User: Which surface of the target does this antibody Fv cover? The target is Cmr5, a CRISPR type III-B/RAMP module-associated protein from Thermoproteaceae.

Target: MKEVATAIECTKAIEELIDNPDIRKKYAQRARSLHTHIFSLGAAHVVSITAARSSRNAVETGLQLDDCRQVVERIKATSLGPEEKSYALYGAVLLYALRKLGYLQSTTLADALLELIGAASDTMAYRQADWLKRLAEAYFK

Starting antibody: VH: QVQLVQSGAEVKKPGASVKVSCKASGYSFTVNNINWVRQAPGQGLEWIGWIALLNSFTKYNEKFKGRVTMTRDTSISTAYMELSRLRSDDTAVYYCATYLFPTPNSDNYWGQGTLVTVSS VL: DIQMTQSPSSLSASVGDRVTITCKASQNIAYSFAWFQQKPGKAPKALIYSASKLFSGVPSRFSGSGSGTDFTLTISSLQPEDFATYYCQQYISDPVTFGQGTKLEIK

Structure prediction before any mutation:
């Protein structure tokens, strides 16, 4: 219940606030490919990729804000390019969702990466990423 | 429903250690973090640290670093906080709690508290 | 560390009164802010999260507002069960910190 509700919240925020359809399409591409990478590489690794391909500060907003619209607005307002924004959105949204589900308490990227180490965290992240993938495919194609 | 049940009151001498337990019941396997907070008599709340139940990652308030160890035993849904080299100003009620940041229908559960008295 | 400073430290009021308690953070904490109620001999009870959102089961006479550094708890019509100590909390960064408390006493 909470998993799908959080994914809907964030997907709707992206649809409503991200006017550039290229960014929305790229976000869907991230949701597809990075979902698979959680299985093979782990959640912490995938989150680190999103920060490396965008910015630490943008991804960290998912750890710091309690409303997914605020997360999306903060990333929209950055000077990041479309590709970078698609990674920042995915990383921040995944972290936001995991925090709202009670799986994360850290507010910095470094601590969150350490908190995400392990098979149980990977399983939880994989399940949430599946909802993000399904909704991105339905909304942005 | 999640419940947090803590171990009983303890009286300790300066220099000793205390280990307080916090047992979660209900569907506590989805409870992911246990925080420890203390309250000295007549005083406010002081955060000690937290432990992630999924992987045992810990974060301690710097004030207690070197004296505190938090552990967990997932087979019995129990978290532990051990405080060493006790001083009289460690006298407090020690609480465990599942919550430090909210979600909708937030699972803010606190244990009943464990009084630790440190006296000579 | 982020310091949380409550005002007032104590307050006397009558049943039916409107009560306001404030809390100031030493740096911007956005909306990562909560209010707790504690009665003598009991564990704290969460009232408000995200500065303004009520926990389940908390009466609607409780409301919270603010963002950034300045936050307010309001009880619109004080009831006998509301006499307690109130604590604010920031949860944006470790260490998690609480205000020093506001004791609300019956007049």
């Amino acid at each position: 219940m909470k998993e799908v509700a959080t994914a809907i919240e964030c997907t709707k925020a992206i649809e409503e606030l991200i006017d550039n359809p290229d960014i929305r399409k790229k976000y869907a591409q991230r949701a597809r490919s990075l979902h698979t990478h959680i299985f093979s590489l782990g959640a912490a690794h995938v989150v680190s990729i999103t920060a490396a391909r965008s910015s630490r500060n943008a991804v960290e907003t998912g750890l710091q804000l309690d409303d997914c619209r605020q997360v999306v607005e903060r990333i929209k307002a950055t000077s990041l390019g479309p590709e970078e924004k698609s990674y920042a959105l995915y990383g921040a949204v995944l972290l936001y969702a995991l925090r709202k589900l009670g799986y994360l308490q850290s507010t910095t990227l470094a601590d969150a990466l350490l908190e995400l180490i392990g098979a149980a965290s990977d399983t939880m992240a994989y399940r949430q990423a599946d909802w993000l993938k399904r909704l991105a495919e339905a909304y942005f194609k | 429903q999640v419940q947090l049940v803590q171990s009983g009151a303890e009286v300790k001498k300066p220099g000793a250690s205390v280990k307080v337990s916090c047992k979660a019941s209900g569907y506590s396997f989805t409870v992911n973090n246990i925080n420890w907070v203390r309250q000295a008599p007549g005083q406010g709340l002081e955060w000690i640290g937290w432990i992630a139940l999924l992987n045992s990652f810990t974060k301690y308030n710097e004030k207690f670093k070197g004296r505190v160890t938090m552990t967990r035993d997932t087979s019995i849904s129990t978290a532990y906080m051990e405080l060493s080299r006790l001083r009289s100003d460690d006298t407090a009620v020690y609480y465990c709690a599942t919550y430090l940041f909210p979600t909708p229908n937030s699972d803010n559960y606190w244990g009943q508290g464990t009084l630790v008295t440190v006296s000579s | 560390d982020i310091q949380m400073t409550q005002s007032p430290s104590s307050l006397s009021a009558s049943v039916g009164d409107r009560v306001t308690i404030t809390c100031k953070a030493s740096q911007n904490i956005a909306y990562s802010f909560a209010w707790f109620q504690q009665k003598p001999g009991k564990a704290p009870k969460a009232l408000i999260y995200s500065a303004s959102k009520l926990f389940s089961g908390v009466p609607s006479r409780f409301s919270g507002s603010g963002s950034g550094t300045d936050f307010t708890l309001t009880i619109s019509s004080l009831q006998p069960e509301d006499f307690a100590t109130y604590y604010c909390q920031q949860y944006i960064s470790d260490p998690v910190t609480f205000g020093q408390g506001t004791k609300l006493e019956i007049k």

Advisor: It covers several helices and their adjoining loops. The heavy chain sits over target K100 to A120, and the light chain mainly over Q64 to Q70. Numbering is sequential along each chain. All structures and changes in binding here come from computation, not measurement.

User: Is the effect of heavy-chain N33F on affinity positive, negative, or null?

Advisor: Strongly negative, as predicted. In CDR-H1, N33 hydrogen-bonds to target Q105 and E115. Phenylalanine cannot make those bonds and may crowd the site, though this candidate has no reliable bound structure to confirm that.

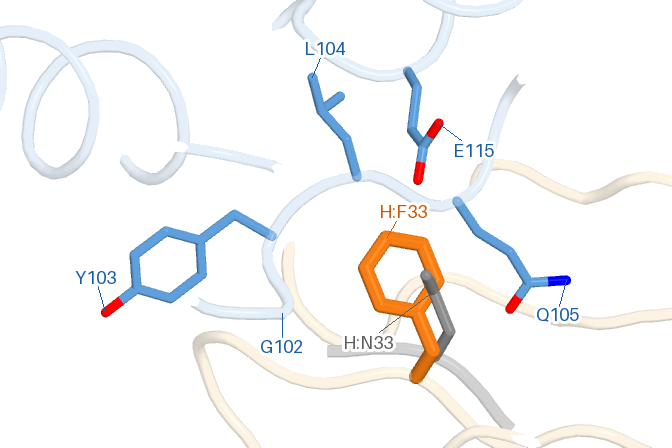
Heavy-chain N33F is overlaid on the parent's pose, with the old side chain gray, the new one orange, and target residues including Q105 and E115 blue. Here and below, any dashes link polar atoms that lie close in one sampled model; the text counts only contacts that most of the models share.

User: Describe the binding consequence of heavy-chain F101W.

Advisor: None predicted, so the parent stays. Either CDR-H3 ring rests against target Q105. Heavy-chain Y99 gains contact with target G102, while light-chain contacts with target Q64 and Q70 disappear, perhaps offsetting it.

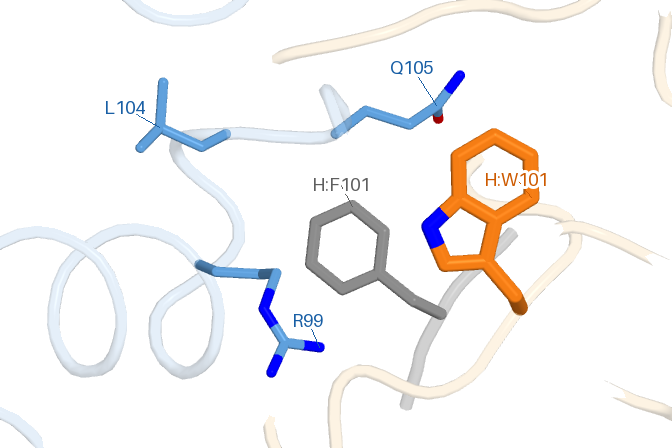
Heavy-chain F101W is shown with target R99, L104 and Q105.

User: Is binding impaired by heavy-chain N32Y/A52N/T103I with light-chain A30Y?

Advisor: No, predicted binding is about the same, and the parent stays. Heavy-chain Y32 adds contact with target G102, N52 hydrogen-bonds to target E115 and the Y103 backbone, and I103 still meets target K100. Light-chain Y30 reaches target R74. However, heavy-chain N33 and N55 trade away some original hydrogen bonds, so gains and losses may cancel.

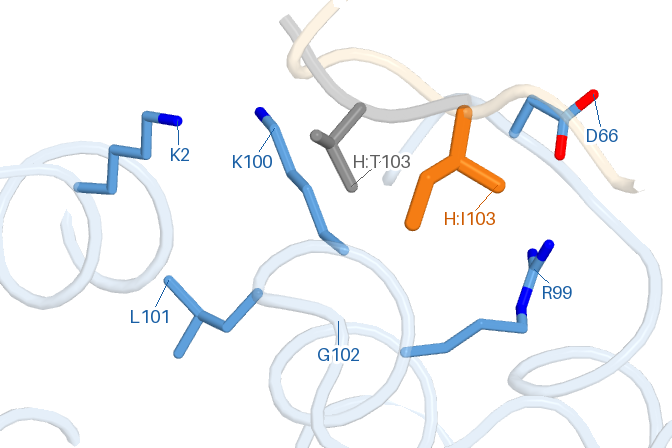
Heavy-chain T103I is shown with target K100, L101 and G102.

User: Does heavy-chain N32D/W50H with light-chain S50Y/Y91E weaken the interaction?

Advisor: Yes, the predicted interaction weakens greatly. In the parent, heavy-chain N32 contacts target Y103, and W50 lies against target Q105 and E115. Light-chain S50 and Y91 hydrogen-bond to target D66, which a new glutamate might repel. The candidate cannot be placed reliably, and no single mutation can be blamed.

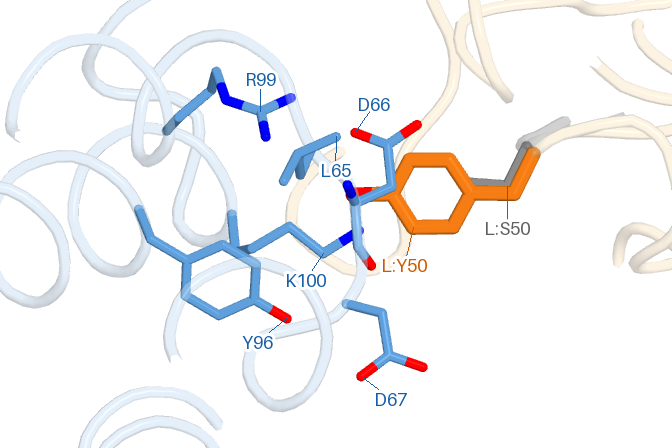
Light-chain S50Y is overlaid on the parent's pose near target D66 and K100.

User: Is heavy-chain T103V positive, negative, or null for affinity?

Advisor: Essentially null in the prediction, so it is not kept. Threonine contacts target K100, whereas the similarly sized valine contacts G102, and heavy-chain N33 loses its packing against target Q105. The threonine hydroxyl appears dispensable.

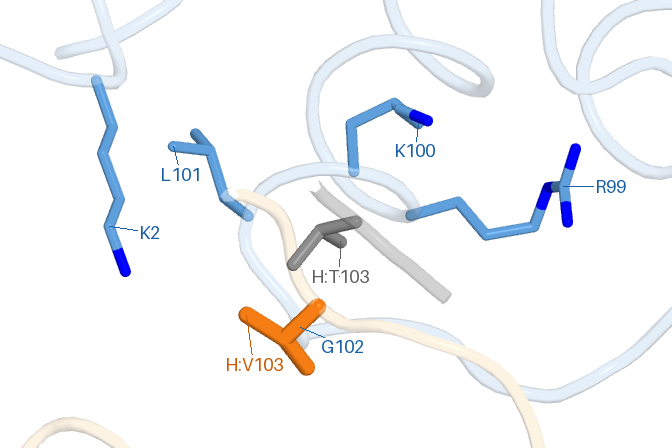
Heavy-chain T103V is shown with target K100 and G102.

User: Briefly, what is the binding consequence of light-chain Y31T?

Advisor: A large predicted improvement, making this the new parent. The CDR-L1 tyrosine only leans against target Q70, while threonine hydrogen-bonds to it. The shorter side chain probably puts its hydroxyl at a suitable distance from the glutamine amide.

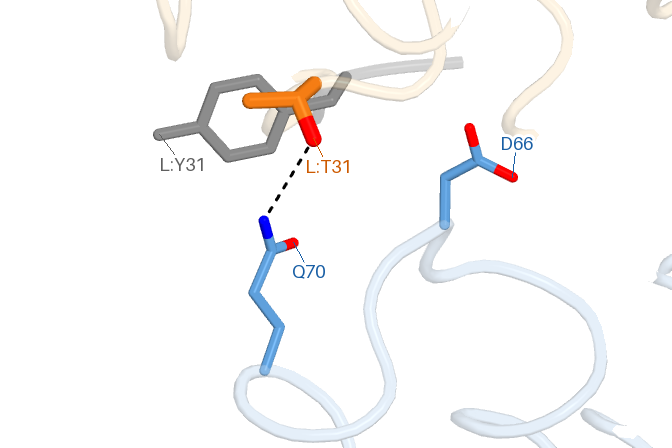
Light-chain Y31T is shown with target D66 and Q70.

User: Is binding impaired by heavy-chain N55L/L100I/N105F with light-chain T31D?

Advisor: Yes, predicted binding is severely impaired, with no dependable pose. Heavy-chain N55 hydrogen-bonds to the target backbone at L114, E115 and I117, which leucine's side chain cannot do. Light-chain T31's bond to target Q70 is also at risk. Heavy-chain L100 grazes target Q105 and N105 contacts target K2, but their share is unclear.

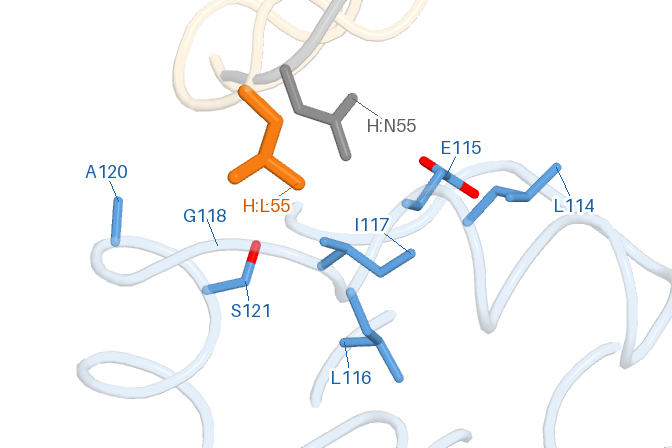
Heavy-chain N55L is shown with target L114, E115 and I117.

User: Does heavy-chain L54F weaken the interaction?

Advisor: No, the modelled interaction tightens, and this candidate becomes the parent. In CDR-H2, leucine contacts target A120, while phenylalanine reaches both A120 and Y103. The larger ring seems to cover this hydrophobic patch more fully.

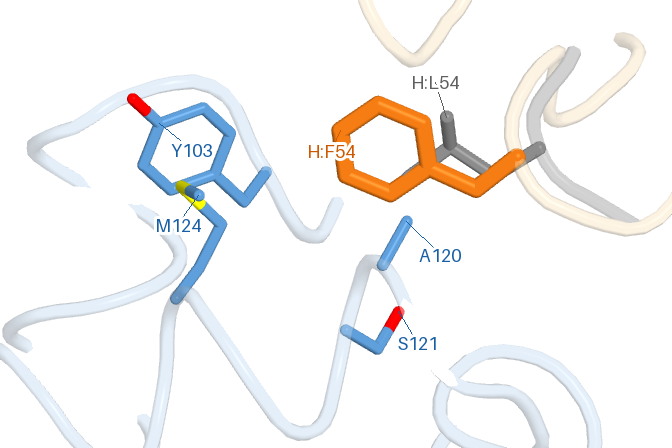
Heavy-chain L54F is shown with target Y103 and A120.

User: Is the effect of heavy-chain N32Y/F54L/S106A with light-chain T31Y positive, negative, or null?

Advisor: Predicted to be strongly negative. Both retained mutations are reversed, removing the phenylalanine contact with target Y103 and the hydrogen bond to target Q70, which likely explains much of the drop. Heavy-chain Y32 packs more widely but loses a bond to the target Y103 backbone, and heavy-chain S106A gives up faint contacts.

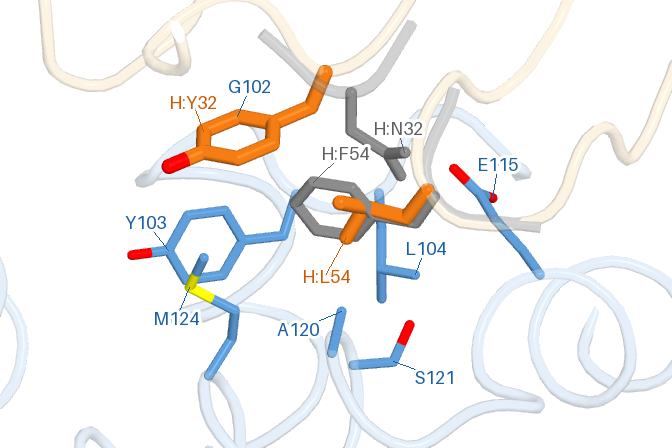
Heavy-chain N32Y/F54L is shown with target Y103, A120 and M124.

User: Sum up the binding consequence of heavy-chain W50H.

Advisor: A steep predicted decline. Tryptophan lays a broad ring against target Q105 and E115. The smaller, more polar histidine probably cannot replace that surface, although its own placement is uncertain.

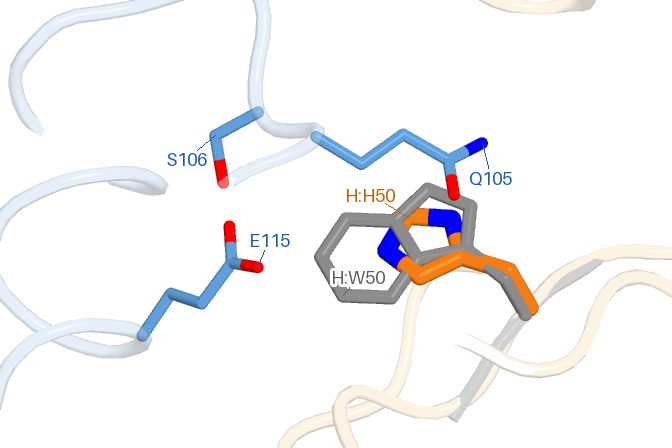
Heavy-chain W50H is overlaid on the parent's pose near target Q105 and E115.

User: Is binding impaired by heavy-chain N55Q/N105G with light-chain T31N/S93P?

Advisor: Yes, badly, according to the prediction. Heavy-chain Q55 keeps the backbone bond to target E115 and gains S121, but loses L114 and I117. Heavy-chain G105 nearly lets go of target K2. Light-chain N31 misses the bond to target Q70, while P93, like serine, only brushes target T107. Polarity alone seems insufficient without matching geometry.

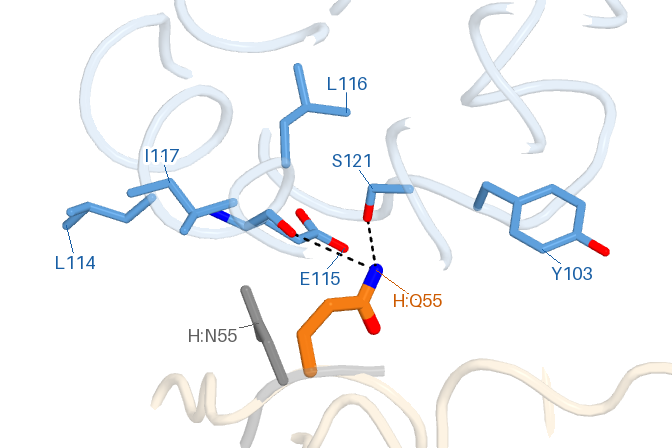
Heavy-chain N55Q is shown with target L114, E115, I117 and S121.

User: Does heavy-chain N32Y/N33A/N105P with light-chain F55L weaken the interaction?

Advisor: Yes, it is predicted to weaken sharply. Heavy-chain Y32 loses the bond to the target Y103 backbone, and A33 loses target E115 and scarcely reaches Q105. Those losses plausibly outweigh heavy-chain P105's added contact with target K100. Light-chain position 55 makes no lasting contact either way.

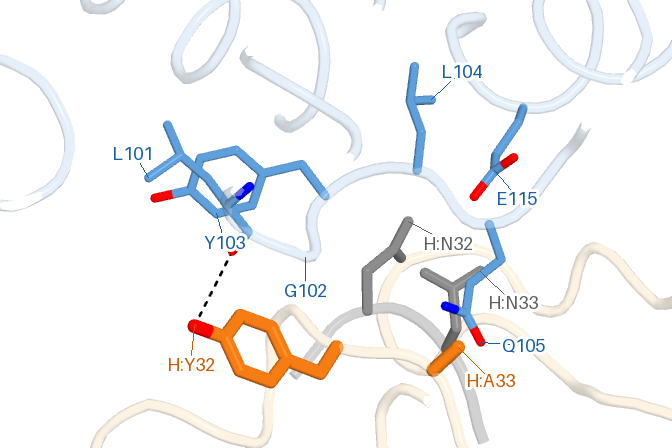
Heavy-chain N32Y/N33A is shown with target Y103, Q105 and E115.

User: Is heavy-chain N33L/P102L/N105D/S106K positive, negative, or null for affinity?

Advisor: The computed effect is strongly negative, with no trustworthy pose. Leucine is near N33 in size but cannot hydrogen-bond to target E115. The CDR-H3 mutations may contribute too: in the parent, N105 contacts target K2, while the loop's P102 and S106 make little or no contact.

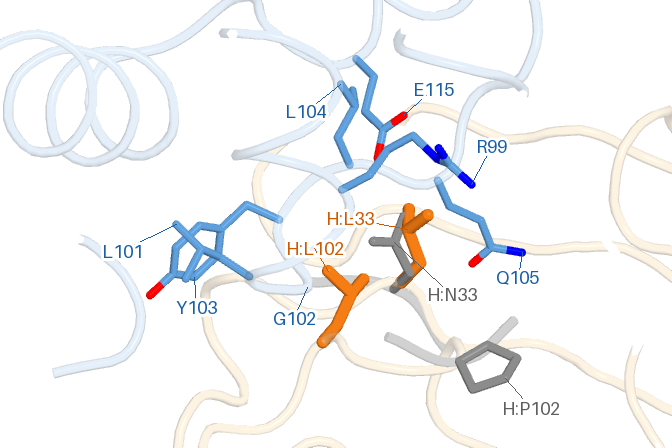
Heavy-chain N33L/P102L is overlaid on the parent's pose near target L101, Q105 and E115.

User: Briefly describe the binding consequence of heavy-chain N33F/Y99I with light-chain S32W/I92M.

Advisor: A large predicted decline. N33F is damaging alone and may suffice. Heavy-chain Y99 also sits against target R99, G102 and Q105, while light-chain S32 and I92 hold target Q64. Without a reliable structure, the replacements' contacts are unknown.

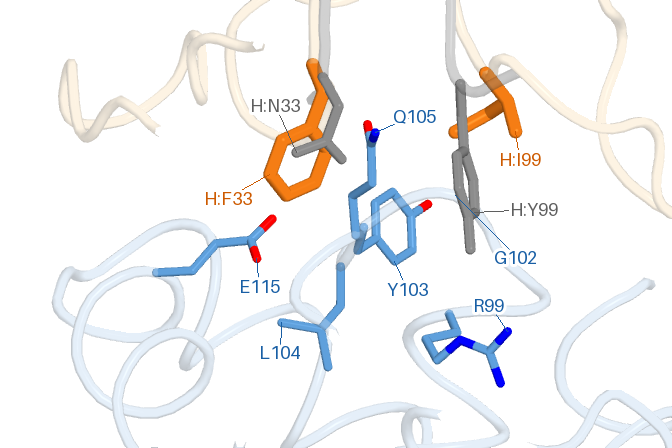
Heavy-chain N33F/Y99I is overlaid on the parent's pose near target R99, Q105 and E115.

User: Is binding impaired by heavy-chain P102G/N105R/D107G with light-chain A30Y?

Advisor: Not at all; predicted binding is enhanced, and this becomes the parent. Light-chain A30 only grazes target L65, whereas Y30 lies against L65 and R74 and hydrogen-bonds to R74. Heavy-chain G102 newly brushes target K100 and L101, R105 loses target K2, and position 107 remains out of contact. The tyrosine plausibly helps, but it also appears in an earlier neutral candidate and is never tested alone.

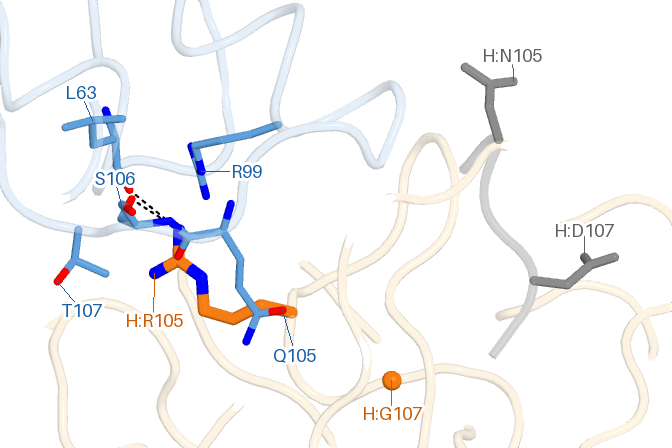
Heavy-chain N105R/D107G is shown near target R99 and Q105, with the previous parent overlaid on the new pose.

User: Which design is best overall?

Advisor: That latest candidate, predicted to bind far better than the start. It carries heavy-chain L54F/P102G/N105R/D107G and light-chain A30Y/Y31T.

Final antibody: VH: QVQLVQSGAEVKKPGASVKVSCKASGYSFTVNNINWVRQAPGQGLEWIGWIALFNSFTKYNEKFKGRVTMTRDTSISTAYMELSRLRSDDTAVYYCATYLFGTPRSGNYWGQGTLVTVSS VL: DIQMTQSPSSLSASVGDRVTITCKASQNIYTSFAWFQQKPGKAPKALIYSASKLFSGVPSRFSGSGSGTDFTLTISSLQPEDFATYYCQQYISDPVTFGQGTKLEIK

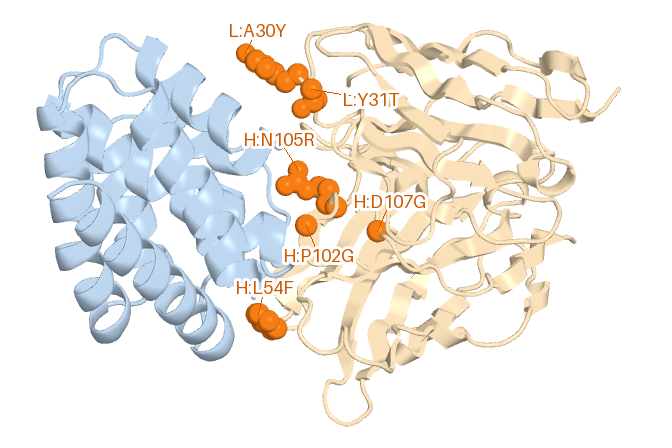
The final complex shows the target in pale blue, the antibody in pale orange, and mutated side chains as orange spheres.

User: What does this target want from a binder?

Advisor: The predictions favor short polar side chains framed by aromatic rings. Heavy-chain N32, N33, N35 and N55 supply hydrogen bonds around target Y103, Q105 and E115. Heavy-chain W50, F54 and F57 pack around them, and K59 forms a salt bridge with target D111.

On the light chain, they favor threonine at 31 for target Q70 and, less certainly, tyrosine at 30 for target R74. Light-chain S32, S50 and Y91 retain hydrogen bonds to target Q64 and D66.

They argue against phenylalanine at heavy-chain 33 and histidine at heavy-chain 50. Combined mutations also caution against other nonpolar residues at heavy-chain 33, and against replacing heavy-chain N55 or light-chain T31, even with another polar side chain.